Reshaping an antibody against a helix-turn-helix protein

The starting design is an antibody Fv, a pair of heavy-chain and light-chain variable domains, set against an HTH cro/C1-type domain-containing protein from Bacillota. Every structure and outcome here is computed, and nothing has been measured.

Target: MIKKNTDIRKAAKDSGVFLWEIADKLGVSEPTVNRYLRKEMSDNQKAKFFAAIEQVKLEHQAETAND

Starting design: VH: QVQLPESGPRLVKPSETLSLTCSVSGESVSTDNIAWTWIRQHPGKGLEWIGNIDNSGITNYSPSLKTRLTISIDTSKNQFYLRLNSATAADTAVYYCARAFFLKLSSGNTWYSIMVWGQGTTVTVSS VL: DIVMTQSPLSLPVTPGEPASISCRSSQSLVESDDSGFLDWYLQKPGQSPQLLIYLGDVRSSGVPDRFSGSGSGTYFTLKISRVEAEDVGVYYCMQSIQLPLTFGQGTKVEIK

Modelled complex:
Amino acid sequence: MIKKNTDIRKAAKDSGVFLWEIADKLGVSEPTVNRYLRKEMSDNQKAKFFAAIEQVKLEHQAETAND
Amino acid sequence: QVQLPESGPRLVKPSETLSLTCSVSGESVSTDNIAWTWIRQHPGKGLEWIGNIDNSGITNYSPSLKTRLTISIDTSKNQFYLRLNSATAADTAVYYCARAFFLKLSSGNTWYSIMVWGQGTTVTVSS
Amino acid sequence: DIVMTQSPLSLPVTPGEPASISCRSSQSLVESDDSGFLDWYLQKPGQSPQLLIYLGDVRSSGVPDRFSGSGSGTYFTLKISRVEAEDVGVYYCMQSIQLPLTFGQGTKVEIK
Repeated sequence: MIKKNTDIRKAAKDSGVFLWEIADKLGVSEPTVNRYLRKEMSDNQKAKFFAAIEQVKLEHQAETAND
Repeated sequence: QVQLPESGPRLVKPSETLSLTCSVSGESVSTDNIAWTWIRQHPGKGLEWIGNIDNSGITNYSPSLKTRLTISIDTSKNQFYLRLNSATAADTAVYYCARAFFLKLSSGNTWYSIMVWGQGTTVTVSS
Repeated sequence: DIVMTQSPLSLPVTPGEPASISCRSSQSLVESDDSGFLDWYLQKPGQSPQLLIYLGDVRSSGVPDRFSGSGSGTYFTLKISRVEAEDVGVYYCMQSIQLPLTFGQGTKVEIK
């Protein structure tokens, strides 16, 4: 089975961002995120996922900061 | 926590150069997919995007300011800069630096999202 | 340039009541039947702007669920289901797809 949305899957993996964290940012369940990832998404929907990944990255940076 | 304090002179004389520094902390300016951005806010006119620069030094400038505008980046100091030549009273504003996440879309367009803003610094252009 | 027009420019509200702000763009902000490339920012008194809603309808981190965005094409709406005192400030829409990035004029929300 050929995986869809390989760009998003790679971005999440490279950033250390779990699918459940993306689900939290988008306000949906993790199974819903898995369903979205099964079909190649539009540019707008992909932007939502990339933005969610970026917001999780910003939170991770804040959690690891010495402040 | 990424922070973006702005600094520079608060008063600039007409015809002189307006120069500001954004000091980035909590993240490297070399981070991929970030457009380091300048935005200003005029009383009564609201927010105006000025321009940006990425980690490769690629710049985009507002067409209305392009002939007077230079944005630059110094990775060793983790800073980026605004220079606006030939200042006039119309350049009086609060200036923000900002961190905009960007992606090039399959359509060919580039999408931006301004996720972090500096606190802003007021610059007055007056005799 | 894409012109962004907000309405109303001033919005006095009573706490606990709903509020709605609209934003029109001079060009379509969608490339399909999706929600569009439009962001909403809030600038609370004395503060810099902060991202509320991106891509038409997604709440940014930490934004309460009383805020919602909707719309498509050239017409977009921000709704607050029950206004709280902390929601006062100036709300800006911004189109996020074409340089120069352009903002609406702002909507000042204040308690009456």

Residues are numbered sequentially along each chain, without an antibody numbering scheme. The Fv sits along a helical stretch of the target from Asp43 to Ala62. Heavy-chain CDR-H3 covers the target's Ala47, Phe50, Ala51 and Leu58, with hydrogen bonds to Asp43 and a salt bridge to Glu54. Light-chain CDR-L1 and CDR-L2 meet the target's Asn44, Lys48 and Gln55. This design is the current lead until another beats it.

1. The first design puts tyrosine in place of light-chain Phe37, glutamate in place of Tyr54 and lysine in place of Arg59. The old residues rest on the target's Asn44 and Ala51 and graze Lys25, respectively. The variant brings a large loss in predicted affinity. No reliable pose emerges. A charge beside the nonpolar Ala51 is a plausible cause, but the three substitutions cannot be separated.

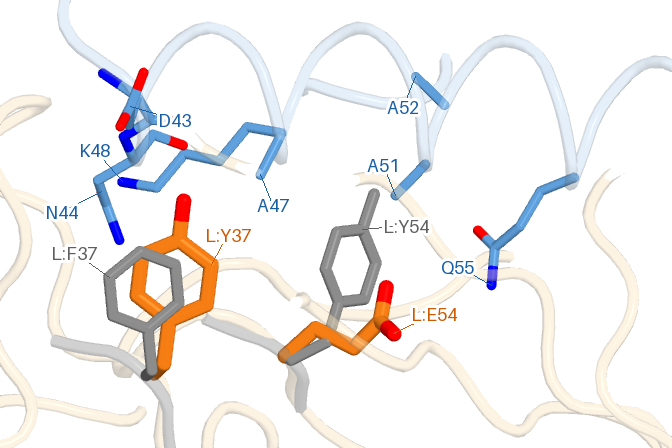
Light-chain Glu54 and Tyr37 laid onto the starting pose near the target's Asn44 and Ala51, with old side chains gray, new ones orange and target residues blue. Only one of the repeated predictions is pictured each time, with dashes for its possible hydrogen bonds; the discussion ignores those that don't recur across predictions.

2. Next, the light chain takes phenylalanine in place of Asp34, arginine in place of Ser60 and threonine in place of Ser61. Asp34 has no steady contact, both serines hydrogen-bond to the target's Gln55, and Ser61 also bonds to Lys25 and Glu59. This form is predicted to perform worse than the current lead. Phe34 finds no partner, Arg60 only brushes Gln55, and Thr61 loses Glu59. New hydrogen bonds elsewhere apparently fail to compensate, suggesting that small serines suit this polar patch.

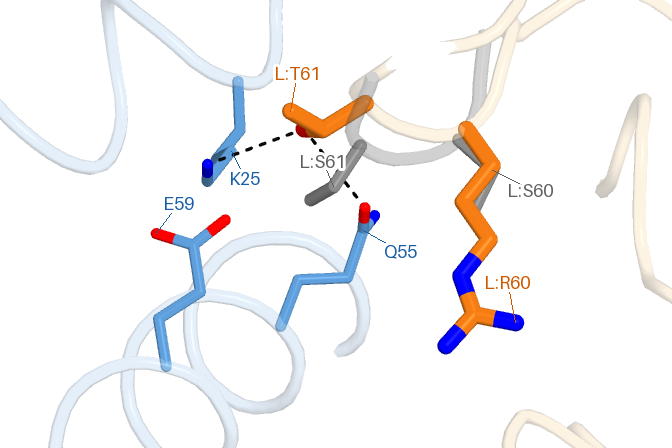
Light-chain Thr61 and Arg60 with the target's Lys25, Gln55 and Glu59.

3. This design has tyrosine in place of light-chain Leu55, a CDR-L2 residue lying against the target's Ala47 and Lys48. Predicted affinity turns out much lower. The tyrosine gains a hydrogen bond to Asn44 but leaves Ala47, and light-chain Ser35 loses its bond to Lys48. Leucine's compact, nonpolar shape probably fits here better than a long ring.

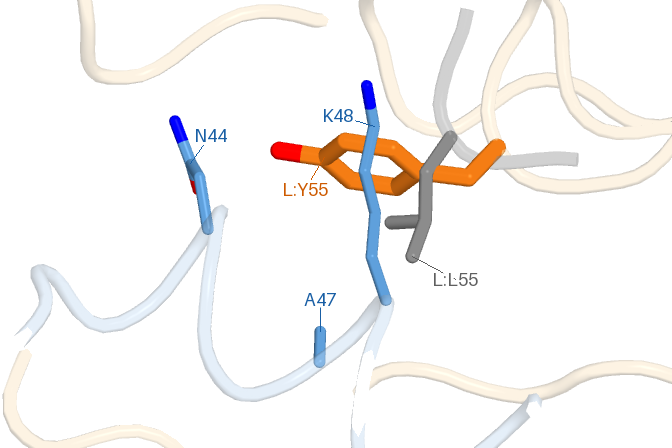
Light-chain Tyr55 with the target's Asn44, Ala47 and Lys48.

4. Here we have leucine in place of heavy-chain Ser106, glutamate in place of heavy-chain Met115 and aspartate in place of light-chain Ser60. The serines hydrogen-bond to the target's Asp43 and Gln55, respectively, while Met115 spans Ala51, Glu54, Gln55 and Leu58. The result is a steep drop in predicted affinity. The complex has no dependable pose. Losing two hydroxyls could hurt, as could bringing an acid close to Glu54.

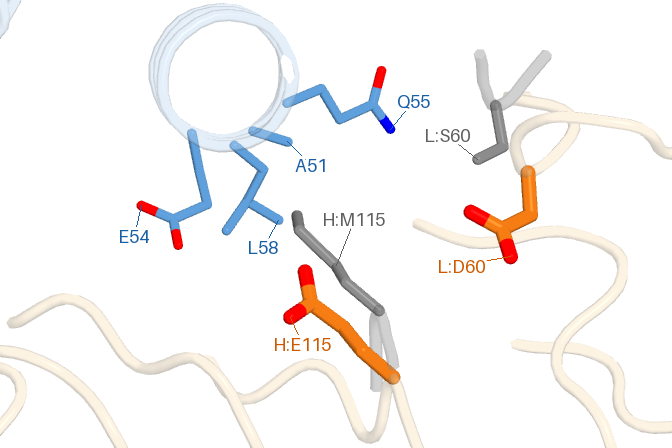
Heavy-chain Glu115 and light-chain Asp60 with the target's Ala51, Glu54, Gln55 and Leu58.

5. The light chain now gets histidine in place of Phe37, tryptophan in place of Tyr54 and glutamine in place of Ser61. The originals touch the target's Asn44, Ala51 and the polar patch around Gln55, respectively. This form is expected to perform far worse than the current lead. Its placement is too uncertain to read contacts from, though the larger residues at 54 and 61 may crowd the helix.

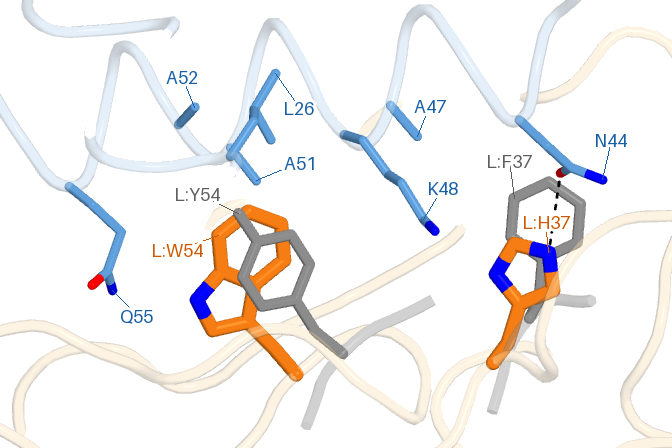
Light-chain Trp54 and His37 near the target's Asn44, Ala51 and Gln55.

6. This design places serine where the heavy chain has Phe102, a CDR-H3 residue with no steady target contact. Predicted affinity comes out about unchanged, and the current lead stays. Serine makes no contact either, so the ring seems dispensable.

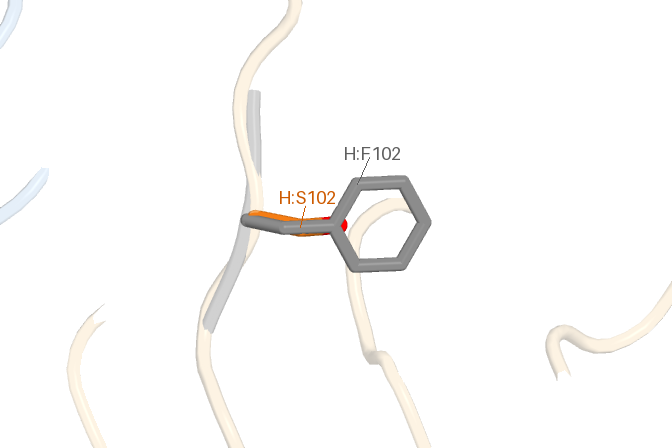
Heavy-chain Ser102, with no target residue close enough to draw.

7. Also in CDR-H3, we try threonine in place of heavy-chain Ser113, which has no lasting contact with the target. The variant gives a gain in predicted affinity and becomes the current lead. Thr113 stays off the target too, but heavy-chain Phe101 now reaches the target's Ala51. The branched side chain may help shape the loop from behind.

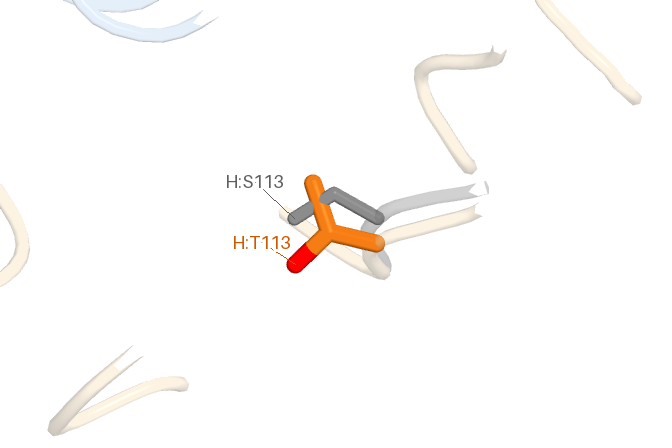
Heavy-chain Thr113, with no target residue in drawing range.

8. This design combines tyrosine in place of heavy-chain Trp111, which covers the target's Ala47 and Ala51, with tyrosine in place of light-chain Phe37, which leans on Asn44. It is predicted to outperform the current lead, and both substitutions carry forward. Tyr111 keeps only Ala47, while Tyr37 keeps its packing and adds a hydrogen bond to the Asn44 backbone. Heavy-chain Glu27 and Val116 also pick up the target's Gln61 and Leu58, respectively. The added hydroxyl at 37 is an appealing explanation, though neither substitution is tested alone.

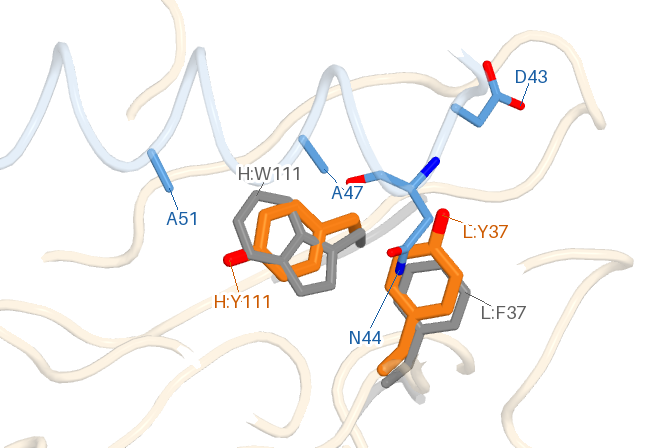
Heavy-chain Tyr111 and light-chain Tyr37 with the target's Asp43, Asn44, Ala47 and Ala51.

9. Next come glutamate in place of heavy-chain Leu105, which rests against the target's Asp43, and aspartate in place of light-chain Leu55, which meets Ala47 and Lys48. Computed affinity falls sharply. No trustworthy pose is found. Glu105 could be repelled by Asp43, and Asp55 would take nonpolar cover away from Ala47.

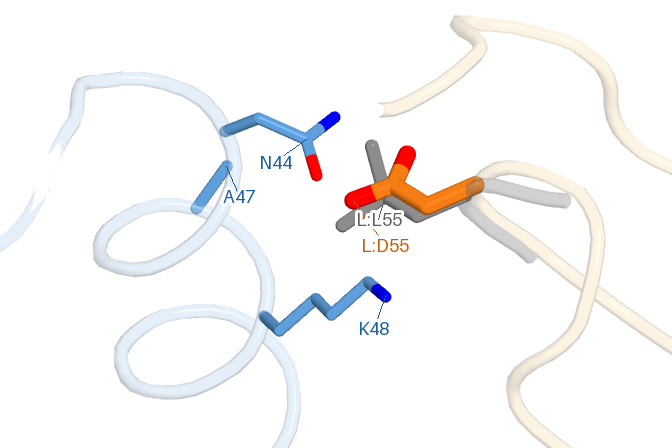
Light-chain Asp55 laid onto the earlier pose beside the target's Asn44, Ala47 and Lys48.

10. This design has lysine in place of heavy-chain Ser107, valine in place of light-chain Gly36 and phenylalanine in place of light-chain Leu55. Ser107 bonds through its backbone to the target's Asp43, Gly36 grazes Asn44, and Leu55 sits on Ala47 and Lys48. The variant shows a loss in predicted affinity. Phe55 preserves both contacts, but Lys107 and Val36 hold none, and heavy-chain Tyr111 slips off Ala47. The added bulk may shift the loops.

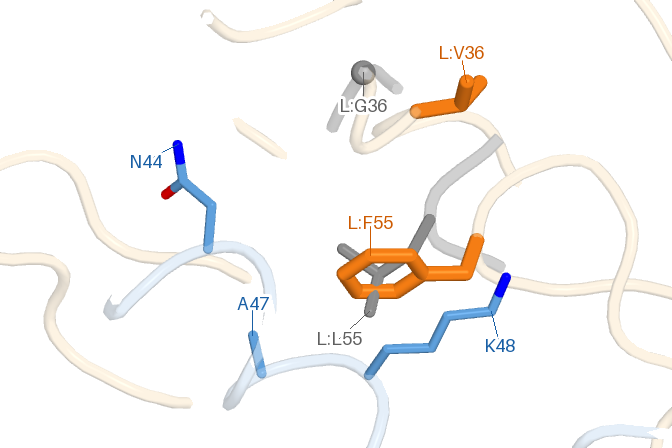
Light-chain Phe55 and Val36 with the target's Asn44, Ala47 and Lys48.

11. The heavy chain takes leucine in place of Glu27 and isoleucine in place of Leu105. Glu27 hydrogen-bonds to the target's Gln61 while sitting near the like-charged Glu54, and Leu105 touches Asp43. This form is modelled as far worse than the current lead. Leu27 merely rests on Gln61, Ile105 still meets Asp43, and light-chain Ser61 loses a bond to Gln55. Lost polar contacts or the altered branching at 105 may outweigh the relief of repulsion.

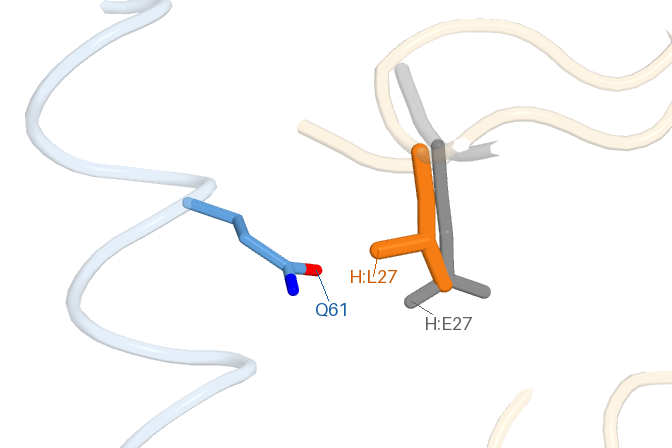
Heavy-chain Leu27 beside the target's Gln61.

12. Here threonine stands in place of both heavy-chain Ile34 and Leu105, with alanine in place of light-chain Tyr37. Ile34 skims the target's Glu54, Leu105 meets Asp43, and Tyr37 holds Asn44. Predicted affinity ends up much lower. Thr105 stays on Asp43, but Thr34 and Ala37 make no steady contact, and heavy-chain Val116 leaves Leu58. Losing the ring and hydroxyl at 37 probably contributes.

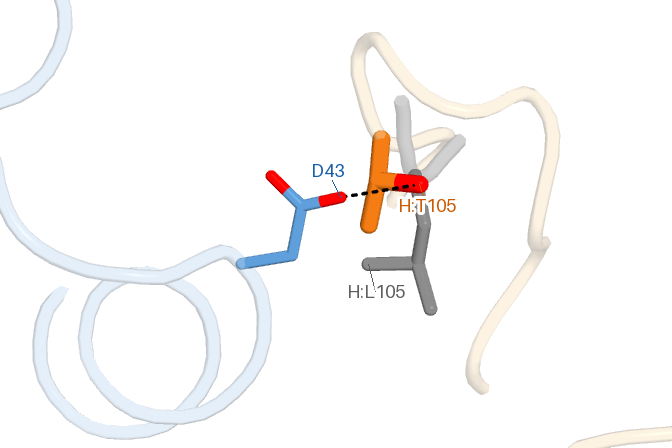
Heavy-chain Thr105 beside the target's Asp43.

13. This design has only arginine in place of light-chain Tyr37, which lies against the target's Asn44 and bonds to its backbone. The variant registers a loss in predicted affinity. Arg37 gives up Asn44 and hardly reaches Asp43, while heavy-chain Leu103 comes off Ala47. A flexible positive charge seems a poor replacement for a well-placed ring, even near an acid.

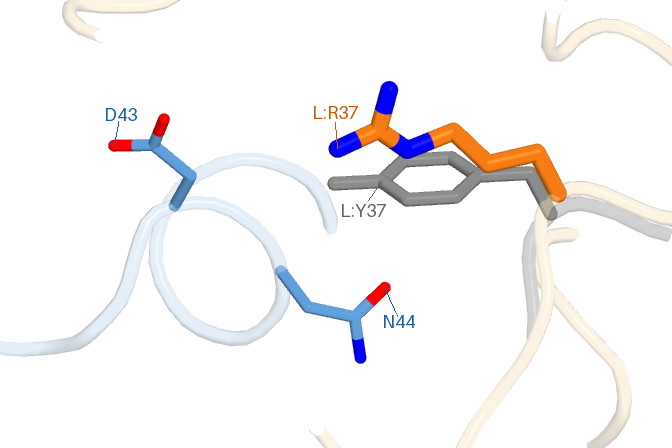
Light-chain Arg37 with the target's Asp43 and Asn44.

14. Now we try proline in place of heavy-chain Lys104, arginine in place of heavy-chain Asn109 and serine in place of light-chain Val30. None of the originals steadily touches the target. This form is predicted to beat the current lead, and all three substitutions are kept. The new residues also stay clear, while a hydrogen bond to the target's Asn44 passes from light-chain Ser35 to the Gly36 backbone. Proline might stiffen CDR-H3, but the contacts do not explain the gain.

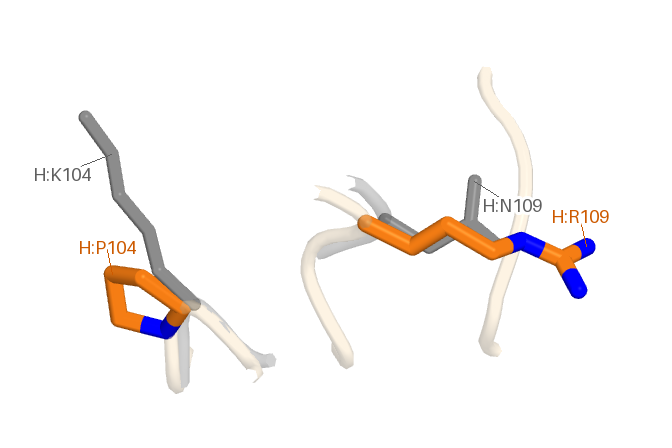
Heavy-chain Pro104 and Arg109, with no target residue near enough to show.

15. This design uses tryptophan in place of heavy-chain Met115, which spans the target's Ala51, Glu54, Gln55 and Leu58, and glycine in place of light-chain Ser32, which has no steady contact. Expected affinity turns out far lower. Gly32 touches nothing, and both Trp115 and heavy-chain Val116 lose Leu58. Light-chain contacts with Gln55 thin out too. The rigid ring probably cannot follow the helix as methionine does, though the glycine may contribute.

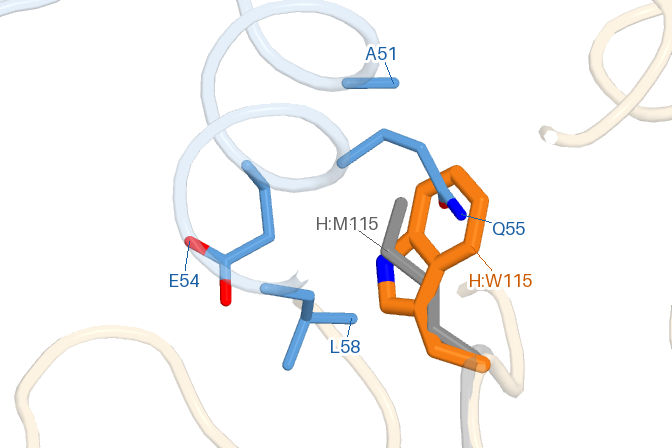
Heavy-chain Trp115 with the target's Ala51, Glu54, Gln55 and Leu58.

16. This design restores asparagine in place of heavy-chain Arg109 and puts asparagine in place of light-chain Asp33, neither of which holds the target. Predicted affinity is roughly at parity, so the current lead stands. Neither asparagine makes a steady contact, and Arg109 appears inessential to the earlier gain.

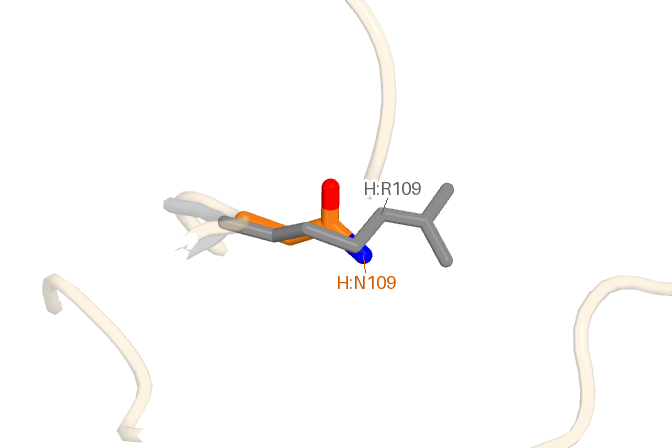
Heavy-chain Asn109, with no target residue close enough to draw.

The best overall is design 14, predicted to bind far better than the start. It carries heavy-chain Pro104, Arg109, Tyr111 and Thr113, plus light-chain Ser30 and Tyr37.

Final design: VH: QVQLPESGPRLVKPSETLSLTCSVSGESVSTDNIAWTWIRQHPGKGLEWIGNIDNSGITNYSPSLKTRLTISIDTSKNQFYLRLNSATAADTAVYYCARAFFLPLSSGRTYYTIMVWGQGTTVTVSS VL: DIVMTQSPLSLPVTPGEPASISCRSSQSLSESDDSGYLDWYLQKPGQSPQLLIYLGDVRSSGVPDRFSGSGSGTYFTLKISRVEAEDVGVYYCMQSIQLPLTFGQGTKVEIK

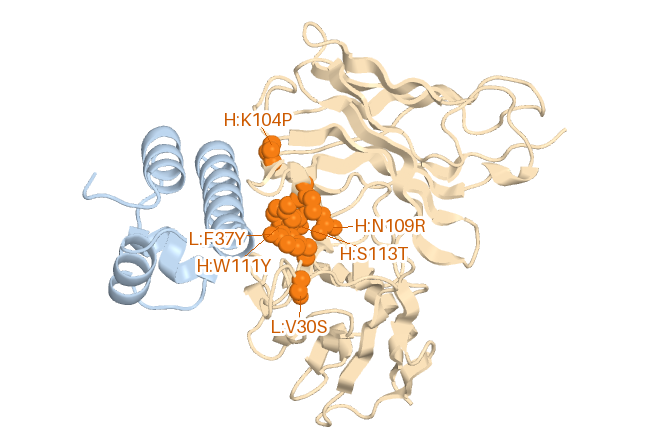
The whole final complex, with the target pale blue, the binder pale orange and side chains that differ from the start as orange spheres.

For this target, the predictions favor nonpolar cover along the helix, bordered by polar contacts. Heavy-chain Phe101, Leu103, Tyr111 and Val116 cover the target's Ala47, Phe50, Ala51 and Leu58, with flexible heavy-chain Met115 and compact light-chain Leu55 fitting alongside light-chain Tyr54. The target's Asn44 suits a tyrosine at light-chain 37. Small serines serve Asp43 from heavy-chain 106 and 107, beside Leu105, and serve Gln55 from light-chain 60 and 61. Heavy-chain Arg99 and light-chain Asp57 pair with the target's Glu54 and Lys48, respectively, though neither is varied here.

The predictions disfavor acids on the nonpolar patch, larger rings at light-chain 55 or heavy-chain 115, and replacing the contact serines, although most of that evidence comes from combined substitutions. They favor keeping the central contacts and trying modest changes around them, including at loop positions that never touch the target.